The target is an ADP-ribosylation factor from Unionidae: MGVTCSSKAAISVSTTKLILLGAKGSGKTRLLYSWLLGVSSLVDTISTESFNVEPVQTPDGINLLVWDISGDPSYRTKRRQFFHGTEGIVYIIDTSDPALMQEAKEDLVTILRDRDLLKVPLLLIANTRSSQGALDDYRLKKELNLKSVLRERRWDTVTIAAFDQKEVDTSLEKLQNLLKSTWVA

The starting binder is a nanobody, numbered sequentially along its chain: QVQLVESGGGLVQAGGSLRLSCAASGFTSNKYHVHWYRQAPGKEREWVAAIISDGGYTHYADSVKGRFTISRDNAKNTVYLQMNSLKPEDTAVYYCNVFYVDPDYTLLVYWGQGTQVTVSS

Every structure and binding effect described here is a computational prediction rather than a measurement.

## Step 1: Y110N

Relative to the starting design, Y110N is predicted to bind much worse. The binder's Y110, in CDR3, rests against target A10. Asparagine is smaller and more polar, so it may cover that alanine poorly, but the variant has no reliable pose to check. The starting sequence remains the working design.

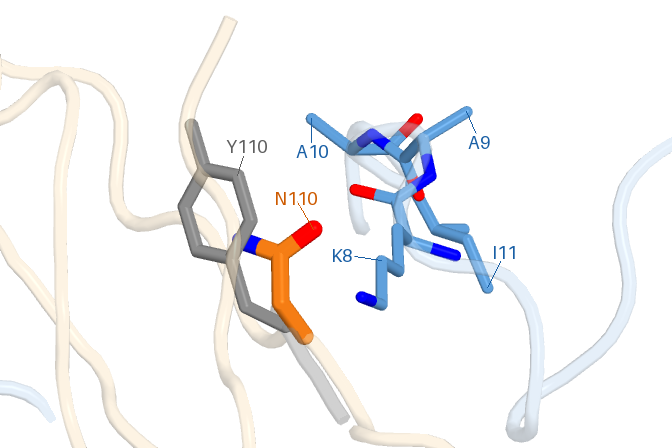
Y110N overlaid on the earlier pose near target K8, A9, A10 and I11, with the old side chain gray, the new one orange and the target's residues blue. Throughout, dashed lines are the polar contacts of just the one model drawn; the text counts only contacts that most of the models share.

## Step 2: Y57G + V101I

With Y57G + V101I in place, predicted binding falls sharply. The binder's Y57, in CDR2, lies against target Y33, L42, V43 and I46, while V101 in CDR3 meets target P55 and L65. Glycine removes a side chain and isoleucine enlarges one. The variant cannot be placed with confidence, and either change could be responsible, so neither is kept.

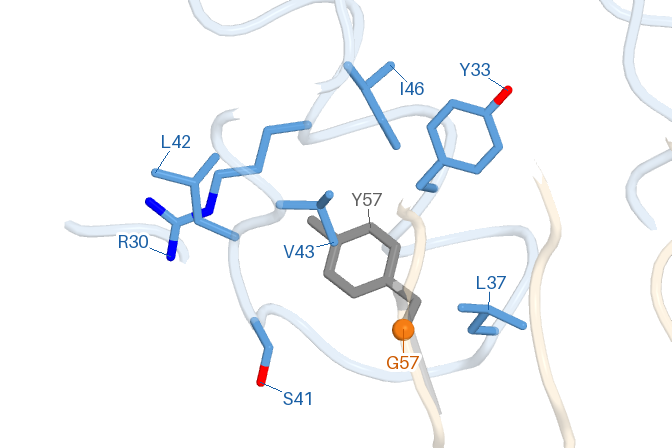
Y57G overlaid on the earlier pose, with target Y33, L37, L42, V43 and I46.

## Step 3: I52R + Y57F

The I52R + Y57F variant is dropped, as it is expected to bind far worse. Arginine puts a charge where CDR2's I52 touches the hydrophobic target L37, while phenylalanine only removes Y57's hydroxyl. The arginine looks more disruptive, but the pose is uncertain and the effects cannot be separated.

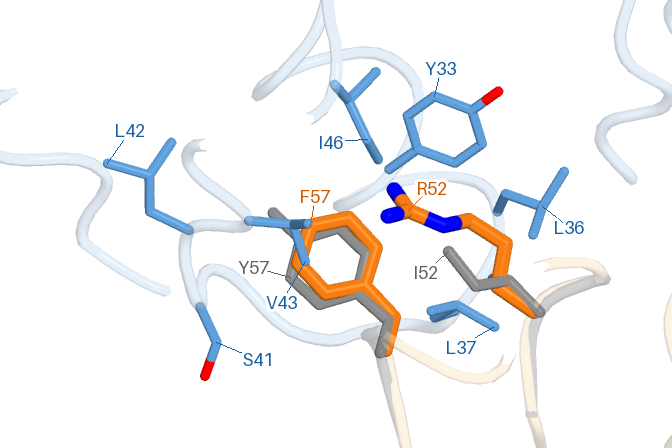
I52R + Y57F overlaid on the earlier pose, with target Y33, L36, L37 and I46.

## Step 4: G55K + H59K

The prediction places G55K + H59K far above the working design. In CDR2, G55 has no lasting contact, whereas K55 lies against target Y33 and hydrogen bonds to target N52. Lysine suits both jobs, with a hydrocarbon stem and a polar tip.

The binder's H59 touches target G38 and V39 and hydrogen bonds to the G38 backbone; K59 moves both kinds of contact to target L37. The binder's H33 also gains target P55, and its I52 gains target Y33 and L36. This step cannot divide the credit between the lysines, and both are carried forward.

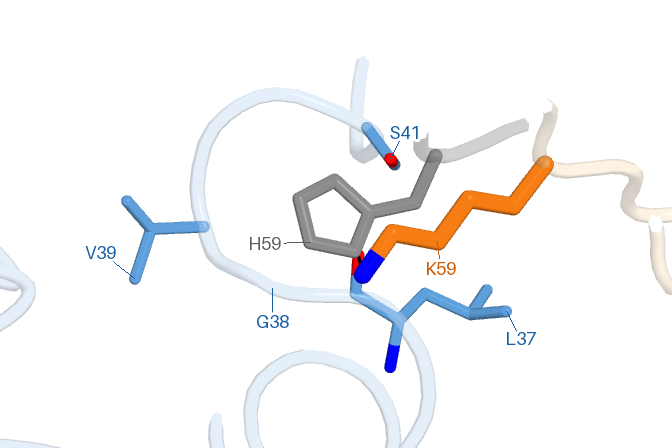
H59K beside target L37, G38, V39 and S41.

## Step 5: Y57L

Y57L improves predicted binding. In the working design, the binder's Y57 now touches target Y33, L37 and I46, and leucine keeps the same partners. It may fit this hydrophobic patch more comfortably, though the contacts alone do not explain the gain. L57 joins the working design.

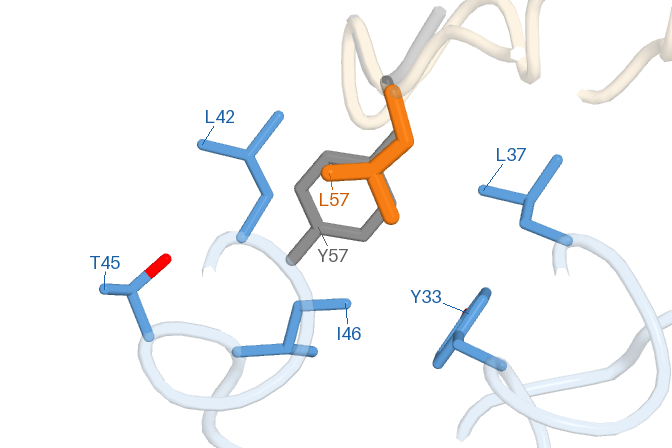
Y57L among target Y33, L37, L42 and I46.

## Step 6: Y110N

My read on Y110N in this newer background is a probable loss in predicted affinity. The binder's N110 still touches target A10 and adds a hydrogen bond to the backbone of target K8. An exposed hydrogen bond competes with water, so it may not repay the loss of the broad ring. Y110 stays.

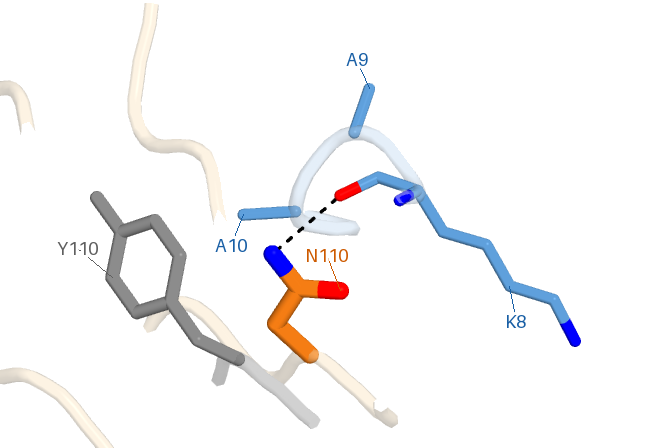
Y110N next to target K8, A9 and A10.

## Step 7: F99Y + L107W

Compared with the working design, F99Y + L107W is predicted to bind worse. In CDR3, F99 only grazes target P55 and N63, and Y99 grazes just P55. The binder's L107 forms a backbone-to-backbone hydrogen bond with target V13 and nestles against V13, T15, P55 and N63. Tryptophan retains all of this and reaches target V56. Its bulk may be awkward, but neither substitution is isolated, and both are discarded.

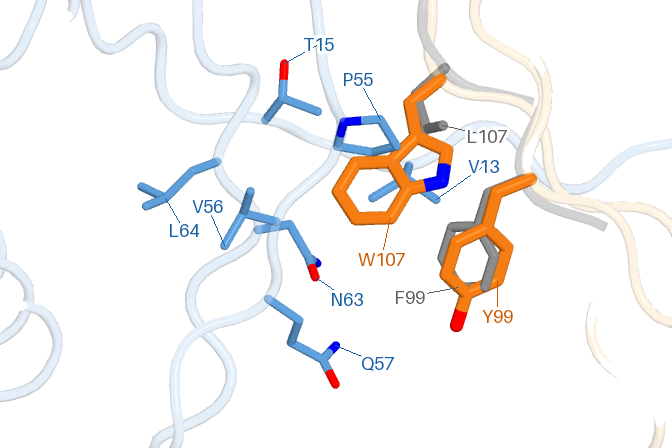
F99Y + L107W near target V13, T15, P55, V56 and N63.

## Step 8: V109Y

With V109Y, the binder is expected to hold the target much more weakly. Both residues at this CDR3 position pair their backbone with target I11 and touch target V13, but the binder's L107 loses target N63. Valine favors an extended backbone, and the larger ring may nudge this stretch out of place. V109 is retained.

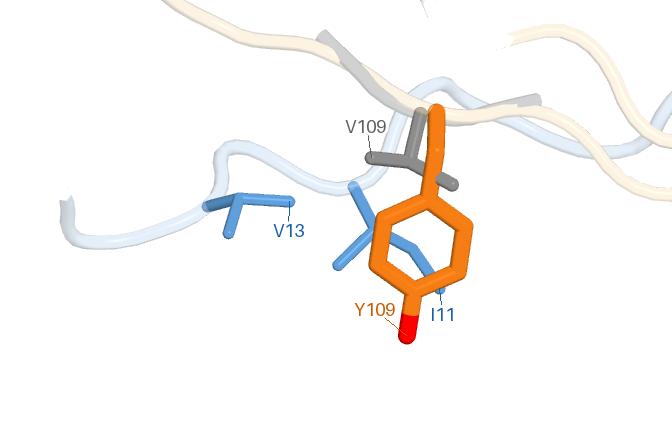
V109Y beside target I11 and V13.

## Step 9: I52Y

The I52Y variant is set aside, with far weaker predicted binding. The binder's I52 sits against target Y33, L36 and L37. Tyrosine keeps the leucines and hydrogen bonds to the L36 backbone, but loses target Y33. A compact, branched side chain probably fills this spot better than a flat ring.

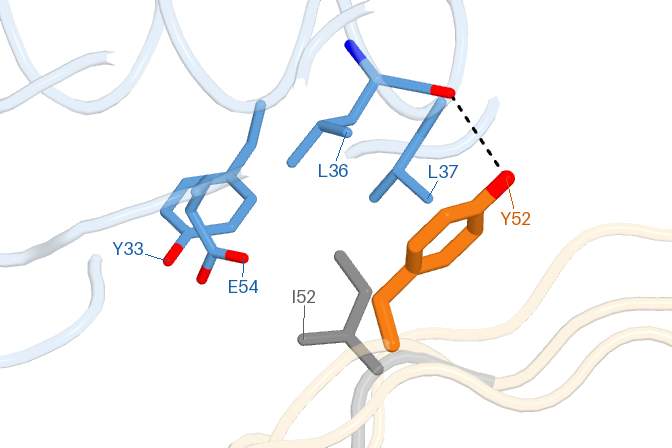
I52Y with target Y33, L36, L37 and E54.

## Step 10: L107Y

L107Y lands far below the working design in predicted binding. The binder's L107 combines backbone pairing to target V13 with side-chain packing, and the tyrosine variant yields no trustworthy pose. A ring may fit poorly here, which would agree with step 7. Leucine stays.

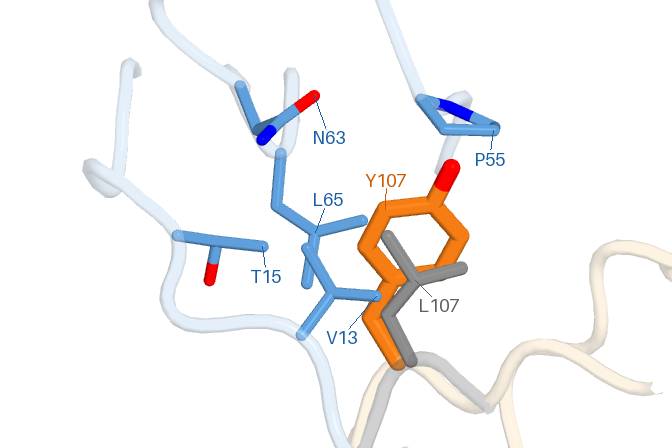
L107Y near target V13, T15, P55, N63 and L65.

## Step 11: K59R + T106G

K59R + T106G greatly weakens predicted binding. The binder's K59 touches target L37 and hydrogen bonds to its backbone, while T106 in CDR3 just brushes target S12. Arginine has a broader tip, and glycine could loosen the loop just before L107. With no dependable pose, the cause remains open, and neither is adopted.

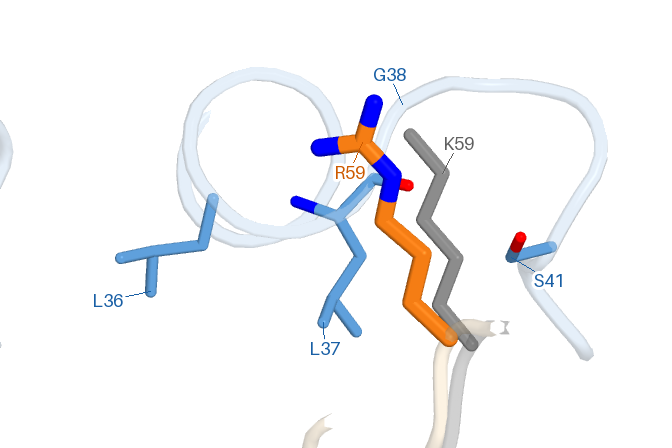
K59R near target L36, L37, G38 and S41.

## Step 12: A50L

I read A50L as a gain in predicted affinity. The binder's A50, in CDR2, makes no consistent contact, but leucine reaches target L37, already a partner of binder residues I52, L57 and K59. It plausibly fills a gap in that hydrophobic cluster. The framework's Q113 also settles against target S6. L50 enters the working design.

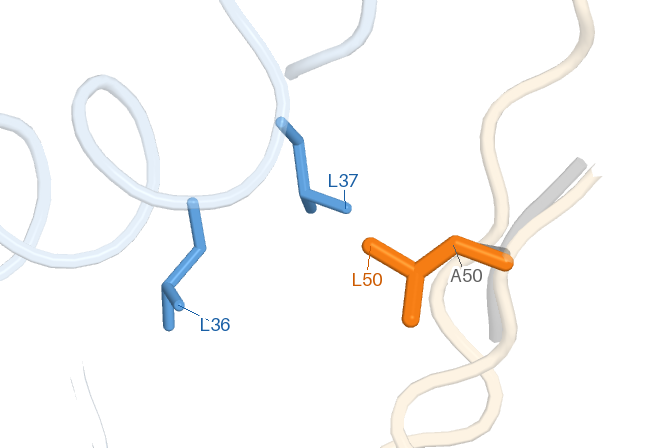
A50L beside target L36 and L37.

## Step 13: K55G

Relative to the working design, K55G is predicted to bind much worse. The binder's K55 now forms a salt bridge with target E54, besides meeting target Y33 and N52, and glycine gives all of this up. Elsewhere, the binder's H33 loses target L36, L57 loses target Y33, and Q113 loses target S6. This single reversal isolates the lysine's value and suggests that it also steadies its neighbors. K55 stays.

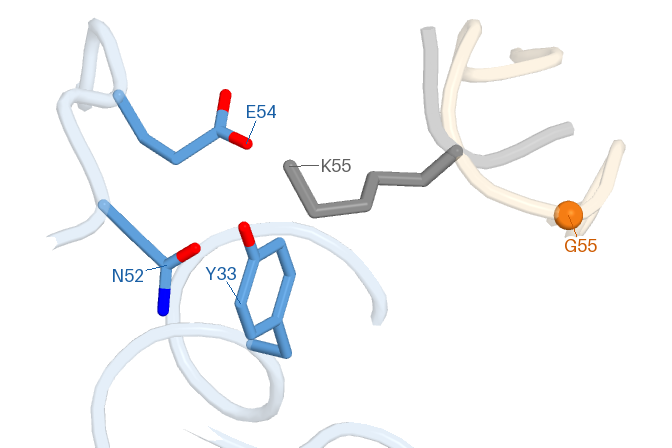
K55G with target Y33, N52 and E54.

## Step 14: K55G + F99R

With K55G + F99R, predicted binding again drops steeply. The binder's F99 only skims target Q57 and N63, while R99 hydrogen bonds to N63. The K55 contacts disappear, however, and the binder's H33 and L57 lose the same partners as before. Arginine does not rescue the loss of lysine, and its effect alone is unknown. The pair is discarded.

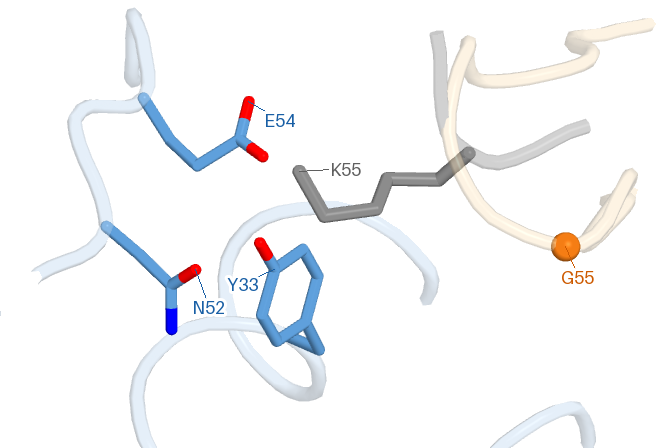
K55G near target Y33, N52 and E54.

## Step 15: I52S

The I52S variant is expected to bind far worse and is dropped. Serine touches target L37 but loses target Y33 and L36. The binder's H33 also loses target P55, and its K55 loses target Y33. In exchange, binder L57 gains target L42, and binder D54 no longer sits close to the like-charged target E54. Serine is probably too small and polar to support the cluster.

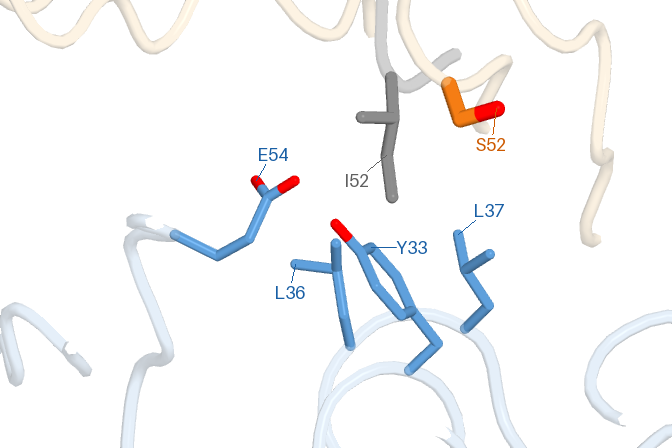
I52S among target Y33, L36, L37 and E54.

## Step 16: L107Y

Tried with L50 present, L107Y comes out far below the working design in predicted binding. Tyrosine preserves the backbone bond to target V13 and the contacts with target V13, T15, P55 and N63. The only loss is between binder Q113 and target S6, which hardly explains so large a drop. L107 is kept.

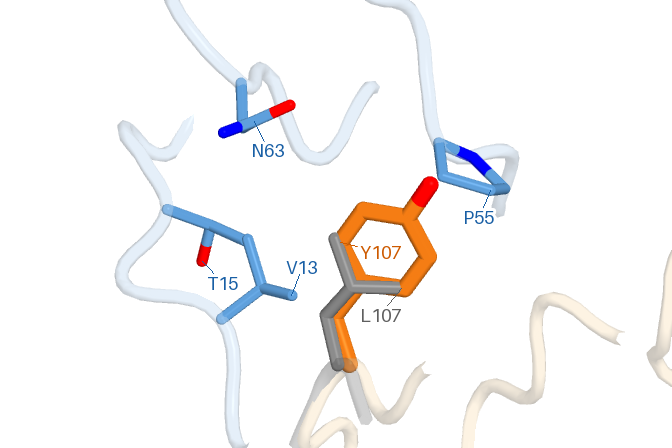
L107Y against target V13, T15, P55 and N63.

## What this target wants

The best design carries A50L + G55K + Y57L + H59K, has a confidently modelled interface, and is predicted to bind far better than the start: QVQLVESGGGLVQAGGSLRLSCAASGFTSNKYHVHWYRQAPGKEREWVALIISDKGLTKYADSVKGRFTISRDNAKNTVYLQMNSLKPEDTAVYYCNVFYVDPDYTLLVYWGQGTQVTVSS

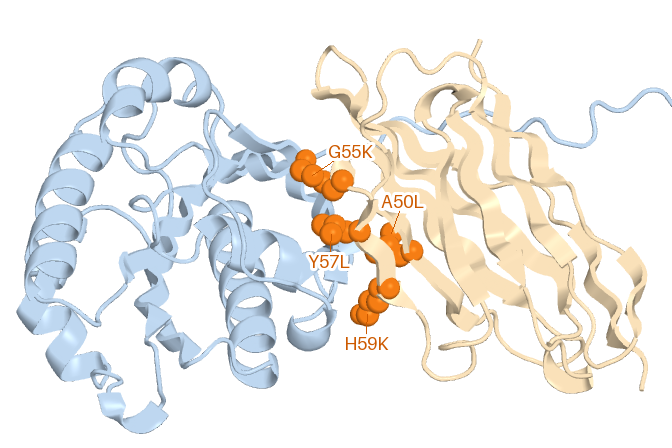
The whole final complex, with the target pale blue, the binder pale orange and the side chains that differ from the start as orange spheres.

Around the target's helical Y33, L36 and L37, the predictions favor medium-sized aliphatic side chains from CDR2: L50, I52 and L57. Beside them they favor K55, which combines packing on target Y33 with polar bonds to target N52 and E54. The binder's K59 also meets target L37, though its own contribution is never isolated.

Along the target's loop from A10 to V13, the predictions favor keeping CDR3's L107 and V109, whose backbones pair with the target, and the ring of Y110. The binder's H33, V101 and Y105 contact the target's strands, and L108 contacts the loop, but none is tested alone.

The predictions argue against tyrosine at binder positions 52, 107 and 109, serine at 52, glycine at 55 and asparagine at 110. In these models, a new hydrogen bond does not make up for losing a well-fitted hydrophobic side chain.